Scientist: The starting design is a 94-residue minibinder against the endolytic peptidoglycan transglycosylase RlpA from Acetobacteraceae, possibly just one domain of it.

Target: MGATGPEWVRPAGSPQTGKASYYGPQFTGRRMANGRRFNPHAAVVAHRTLPLGTTVLVRNLGNGRATTATVEDRGPFIHGRILDLSPRLAAHLGMVRQGVAPVEVMPVELAEAPEPAGAGGLTPSEGAAPR

Starting binder: MTEKEVNILQLRLFLEVLEKAPVGTTVREIEKMFKEKVKKHGIKKYSSDGEVLMNALKRGIGNPNKKITEEELEFLRKGLKAFAEERIKKLESQ

Co-folded model of the target and the binder:
Amino acid sequence: MGATGPEWVRPAGSPQTGKASYYGPQFTGRRMANGRRFNPHAAVVAHRTLPLGTTVLVRNLGNGRATTATVEDRGPFIHGRILDLSPRLAAHLGMVRQGVAPVEVMPVELAEAPEPAGAGGLTPSEGAAPR
Amino acid sequence: MTEKEVNILQLRLFLEVLEKAPVGTTVREIEKMFKEKVKKHGIKKYSSDGEVLMNALKRGIGNPNKKITEEELEFLRKGLKAFAEERIKKLESQ
């Protein structure tokens, strides 16, 4: 499930700061704004305005931990909170007990993994070394 | 009605409920009003965009029995209207 940040990111928009919380268990399997159903183990976030499908780098400003995620849902619609995280991301960012954490969220672009790639993902030709 | 038209209707019905909800209404009461409006207009669908809006509201406020303050309601109205309009435009472009 790779909730850790990717090795290759480039900024793709301005960072925002605010508070993040995470989805409660009652939302498991409910439809998100992009039409998919919420999986608490996926690297998913909700954001009010970033385009659905945007990859973001999320940093817990209280402890410095960071990871990437995909914007797949809308909200939260409450002043001061800018992001809702899946429980998996909240655990990775070390904020489950706190429930709410100060975060920075920044749109990023993922670069393709340079070389040895293709392992767990689809390969361009299923055997060709990338390049 | 097509699936697209049903989704657009549910988005509009949700906004109507939110617009008319008085200060001090709870999330639970908003959900009841929305479900009643949807039922009055016919059938709901679990993949409804209105349910997506309702769930986003629930994640924000959290406690379904909390009385929503004036400031919270204003923020909800602005944010959920923007979301619903974005979604309607996308549906209409399909």

How does it sit?

Colleague: All structures and outcomes here come from a prediction model, so real binding may differ. The binder mainly uses its third and fourth helices. Helix 3 lies along the target's Phe27 and the stretch from Arg30 to Ala33, and reaches toward Asp73 and Asp84. Helix 4 covers the target loop bearing Phe77, Ile78 and His79.

Scientist: The first trial is Arg59→Lys + Phe75→Leu. The binder's Arg59, on helix 3, rests against target Tyr23 and Phe27, forms salt bridges with Asp73 and Asp84, and hydrogen-bonds to the Arg74 backbone. Its Phe75, on helix 4, covers target Arg48, Phe77, Ile78 and His79.

Colleague: The pair underperforms badly in silico. Lysine loses the target's Asp73, and leucine no longer reaches Ile78 or His79. Either loss could be responsible.

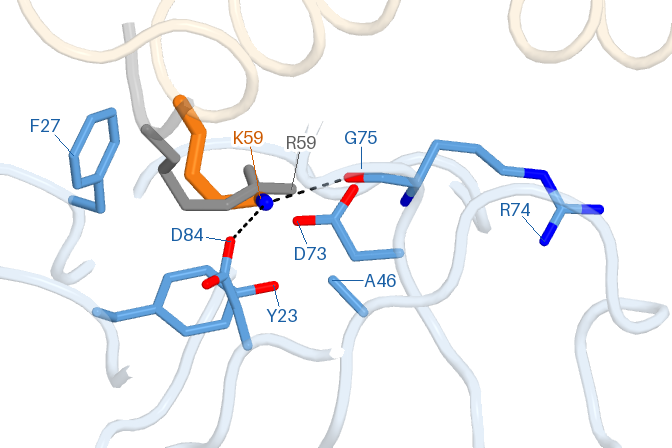
Arg59→Lys near target Tyr23, Asp73 and Asp84, with the old side chain gray, the new one orange and target residues blue. Each close-up shows one of several predicted models, with close polar atoms joined by dashes; some don't hold up in repeat predictions, and the text doesn't count them.

Scientist: What about Asn55→Arg + Glu72→Gln? Asn55, on helix 3, touches target Phe27 and hydrogen-bonds to Arg30, while Glu72, on helix 4, meets Ile78.

Colleague: That is predicted to be very harmful. Glutamine adds hydrogen bonds to the target loop's backbone, but the new arginine sits beside target Arg30, where repulsion between positive charges may outweigh that gain.

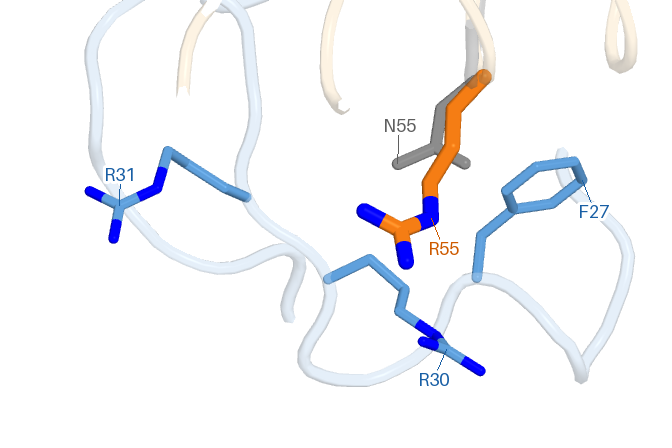
Asn55→Arg beside target Phe27 and Arg30.

Scientist: Next is Asn55→Glu + Phe83→Pro. Phe83, on helix 4, lies against target Ala33, Arg74 and Phe77.

Colleague: It underperforms in silico. Glutamate touches target Phe27 and Arg30 but forms no salt bridge, and proline only grazes Phe77. Losing the ring may matter, as may proline's tendency to disrupt helices.

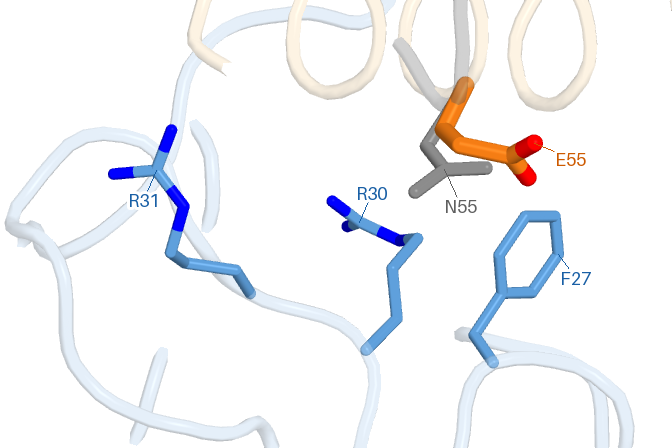
Asn55→Glu beside target Phe27 and Arg30.

Scientist: And Asn55→Thr + Arg59→Lys, changing both residues by target Phe27?

Colleague: The prediction is a large setback. Threonine lacks the hydrogen bond to target Arg30. Lysine reaches both aspartates this time, but the hydrogen bonds to Arg74 and Arg81 go, suggesting that salt bridges alone are insufficient.

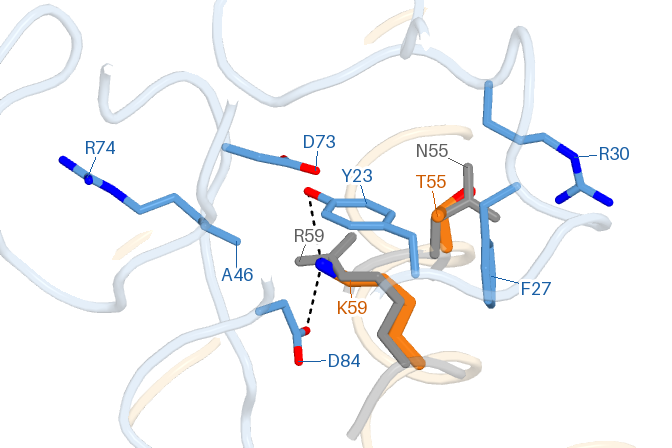
Arg59→Lys + Asn55→Thr near target Phe27, Arg30, Asp73 and Asp84.

Scientist: Now Gly60→Thr, on helix 3. The glycine just hydrogen-bonds through its backbone to target Arg81.

Colleague: This outperforms the starting design in silico and becomes the parent. Threonine keeps that bond, adds one to the backbone of target Phe77, and nestles against Phe77 and Ile78. The binder's Arg59 also settles closer to Asp84. A small side chain with both a hydroxyl and a methyl seems to suit a loop offering polar backbone beside greasy side chains.

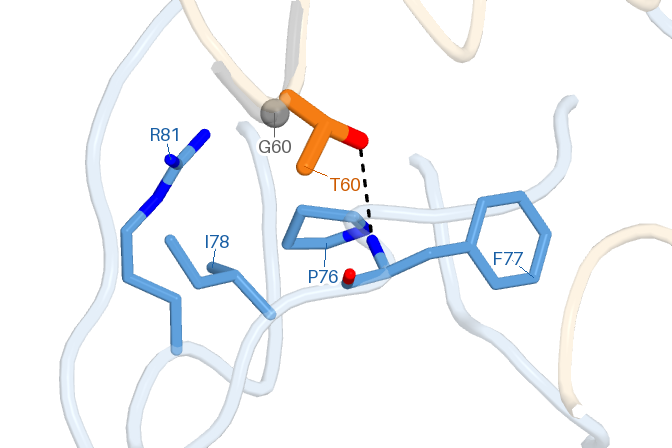
Gly60→Thr beside target Phe77, Ile78 and Arg81.

Scientist: On that parent, how does Glu72→Pro fare, given the glutamate's contact with target Ile78?

Colleague: It is predicted to be harmless, though no improvement, so the parent stays. Proline makes no consistent contact with the target, which suggests the glutamate contributes little.

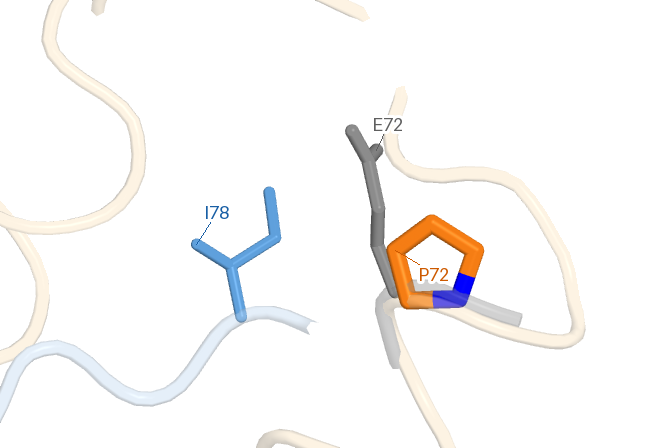
Glu72→Pro near target Ile78.

Scientist: Then Thr60→Val + Leu76→Phe? Thr60 holds the target's Phe77 loop, and Leu76, on helix 4, only brushes Phe77.

Colleague: The variant underperforms severely in silico, and the model cannot place it reliably. Valine lacks threonine's hydroxyl and phenylalanine adds bulk, but without a dependable structure, neither explanation can be checked.

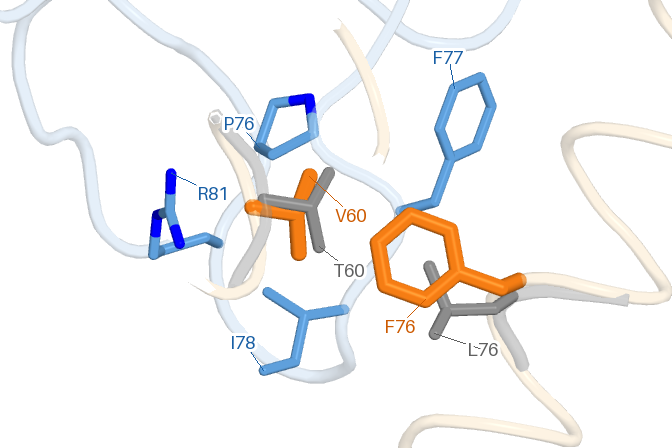
Thr60→Val + Leu76→Phe, overlaid on the earlier design's pose, near target Phe77 and Ile78.

Scientist: Consider Arg59→Lys + Phe83→Leu, changing the residue at the target's aspartates and the ring against its Ala33, Arg74 and Phe77.

Colleague: That is predicted to be highly harmful, with no clear binding position. Shortening both side chains may weaken separate parts of the interface at once.

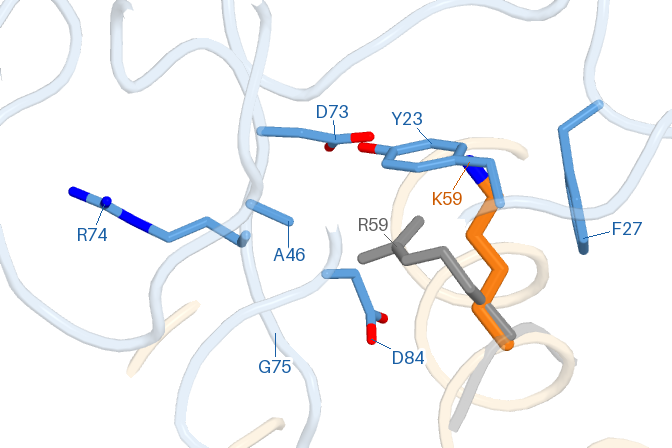
Arg59→Lys, overlaid on the earlier design's pose, near target Asp73 and Asp84.

Scientist: What of Thr60→Tyr + Phe75→Thr? Both original residues touch target Phe77 and Ile78.

Colleague: Again the variant falls far below the parent in silico, and its placement is uncertain. Tyrosine could be too large for position 60, or threonine too small to cover the loop.

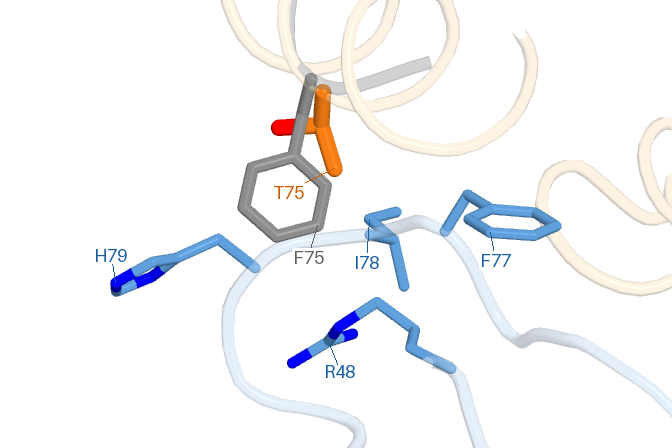
Phe75→Thr, overlaid on the earlier design's pose, near target Arg48, Phe77, Ile78 and His79.

Scientist: Phe75→Ile + Phe83→Tyr alters both helix 4 rings that meet target Phe77. What happens?

Colleague: The prediction is harmful. Isoleucine stays on the target loop but misses Arg48, tyrosine loses Phe77, and the binder's Glu86 no longer pairs with target Arg74. Even these modest changes appear to loosen the fit.

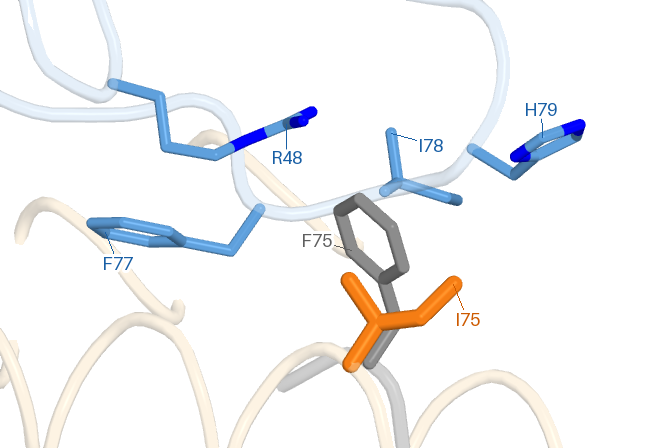
Phe75→Ile beside target Arg48, Phe77, Ile78 and His79.

Scientist: How about Gly79→Pro? That glycine, within helix 4, is only just in contact with target Phe77.

Colleague: It underperforms by a wide margin in silico. Proline gains contact with target Arg48 and Phe77, but the salt bridge from binder Glu86 to target Arg74 disappears. A side chain here may crowd the interface, and proline may also bend the helix.

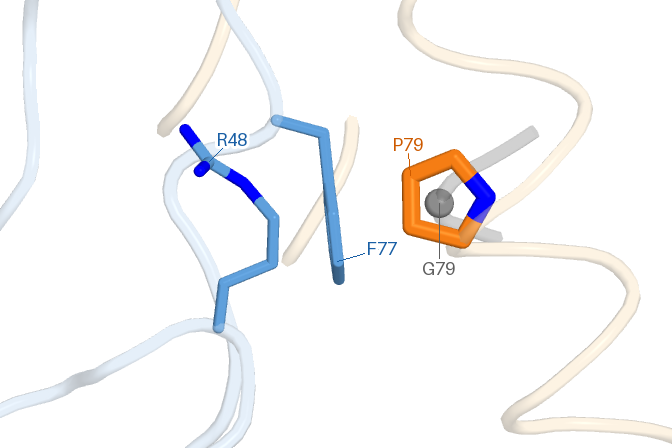
Gly79→Pro beside target Arg48 and Phe77.

Scientist: Next comes Arg59→Phe + Glu72→Val, replacing the partner of the target's aspartates and the residue by its Ile78.

Colleague: Substantial harm is predicted, and no trustworthy arrangement emerges. Since position 72 tolerates proline, suspicion falls on phenylalanine, which cannot form salt bridges, though this pair doesn't isolate it.

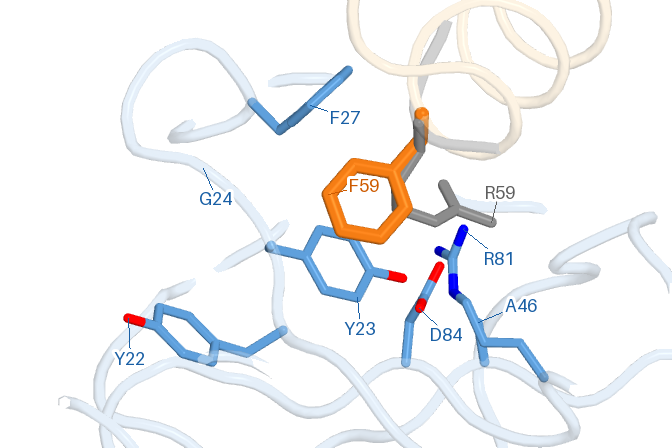
Arg59→Phe, overlaid on the earlier design's pose, near target Tyr23, Phe27 and Asp84.

Scientist: And Phe75→Thr + Leu76→Glu? The phenylalanine spans target Arg48 and the loop, while the leucine skims Phe77.

Colleague: In silico, this greatly underperforms. Both new residues make only glancing contact, and the binder's Thr60 loses its bond to target Arg81. Polar side chains probably make a poor cover for the target's hydrophobic Phe77 and Ile78.

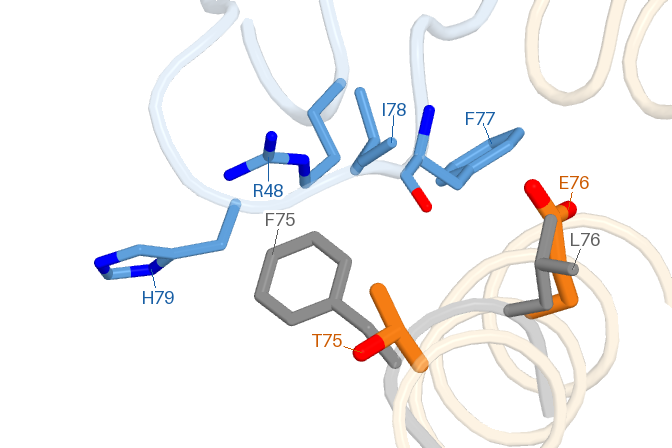
Phe75→Thr + Leu76→Glu near target Phe77 and Ile78.

Scientist: Now Asn55→Tyr + Gly79→Tyr. In this parent, Asn55 touches target Phe27, and Gly79 sits lightly by Phe77.

Colleague: Together they are predicted to be very harmful, despite added contacts. Tyr55 hydrogen-bonds to target Arg30, and Tyr79 meets Arg48 and Phe77. As with proline at 79, binder Glu86 loses its salt bridge, so bulk there may displace helix 4.

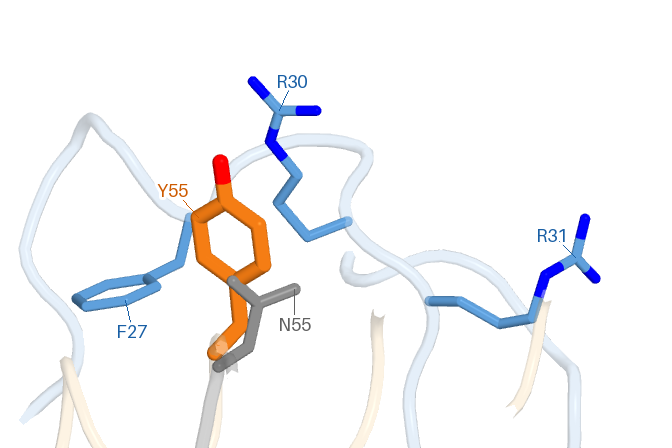
Asn55→Tyr beside target Phe27 and Arg30.

Scientist: What does Ala56→Gly + Arg59→Lys do? Ala56, on helix 3, touches target Phe77, and Arg59 pairs with both aspartates.

Colleague: It underperforms the parent in silico. Glycine retains little contact with target Phe77, and lysine keeps Asp84 but loses Asp73. Glycine's flexibility could also weaken the helix.

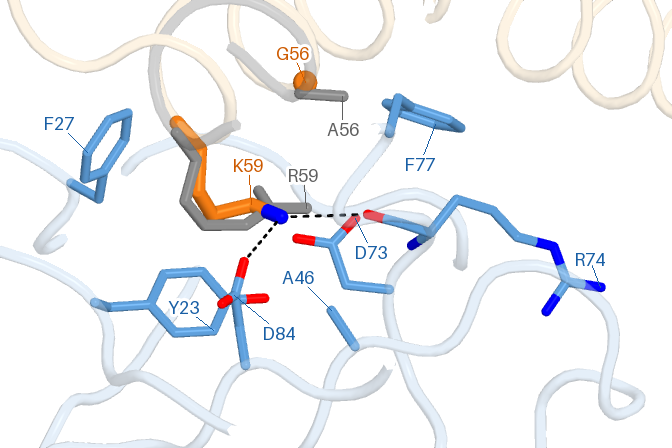
Arg59→Lys + Ala56→Gly near target Asp73, Phe77 and Asp84.

Scientist: Take Val52→Leu + Leu80→Phe. Val52, on helix 3, touches target Arg31, Met32 and Ala33, and Leu80, on helix 4, touches Phe77.

Colleague: This is predicted to be helpful, and both substitutions pass into the new parent. Leu52 meets target Met32 and Ala33, and Phe80 lies against Phe77, while the contacts from position 52 to Arg31 and from binder Ala56 to Phe77 drop away. Larger hydrophobic side chains may fill the space better, but the contacts don't explain the gain or show which substitution provides it.

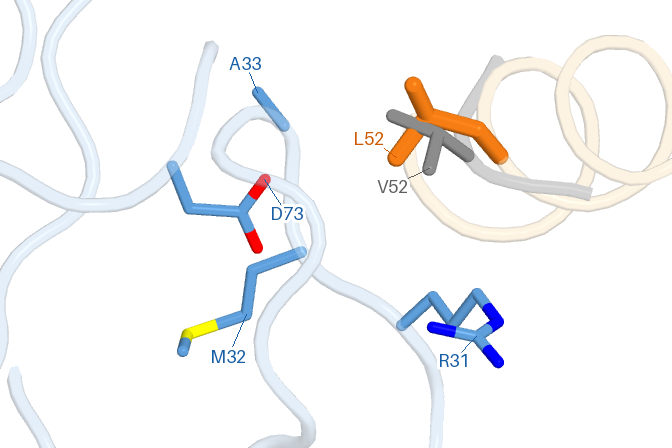
Val52→Leu beside target Arg31, Met32 and Ala33.

Scientist: And Arg59→Lys alone on this parent? The arginine still lies against target Tyr23 and Phe27 and bonds to Asp73, Asp84 and the Arg74 backbone.

Colleague: It underperforms drastically in silico, leaving the model unsure where the binder sits. Here the loss belongs to that substitution alone. Lysine keeps the charge, so arginine's longer reach and flat guanidinium group, able to donate hydrogen bonds in several directions, probably matter.

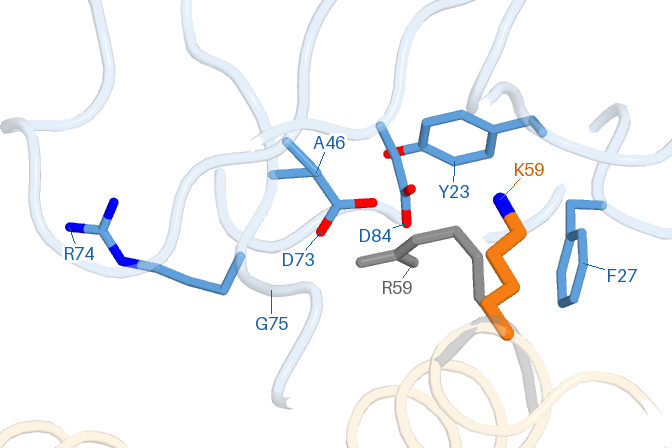
Arg59→Lys, overlaid on the earlier design's pose, near target Asp73, Arg74 and Asp84.

Scientist: Which design is best overall?

Colleague: The one carrying Val52→Leu + Gly60→Thr + Leu80→Phe. It outperforms the starting design in silico, with a confidently predicted interface.

Final binder: MTEKEVNILQLRLFLEVLEKAPVGTTVREIEKMFKEKVKKHGIKKYSSDGELLMNALKRTIGNPNKKITEEELEFLRKGFKAFAEERIKKLESQ

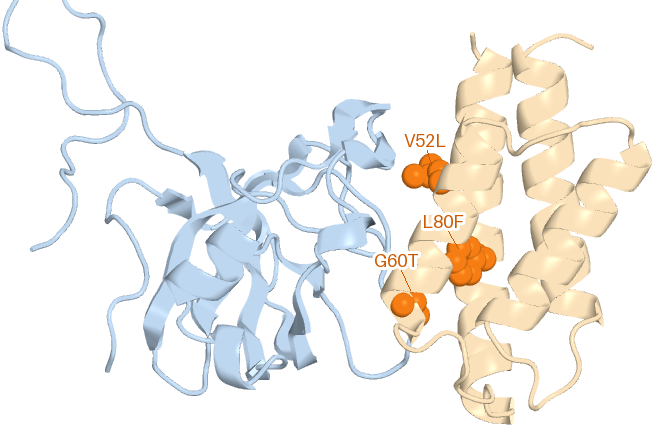
The final complex, with the target pale blue, the binder pale orange and side chains that differ from the start as orange spheres.

Scientist: So what does this target want from a binder?

Colleague: The predictions favor arginine at binder position 59, joining target Asp73 and Asp84 beside Tyr23 and Phe27, and threonine at 60, bonding to the loop backbone. Around target Phe77 they favor hydrophobic cover from the binder's Phe75, Leu76, Phe80 and Phe83, with Leu52 against target Met32 and Ala33. That evidence comes from paired substitutions, as does the case for keeping the small, polar Asn55 near target Arg30. Binder Glu86 supplies a salt bridge to target Arg74, and position 72 looks tolerant.

They disfavor replacing Arg59, even with lysine, and putting proline at 79, where glycine looks safest. More tentatively, avoid shrinking the rings at 75 and 83, making the cover over Phe77 polar, or placing positive charge beside target Arg30.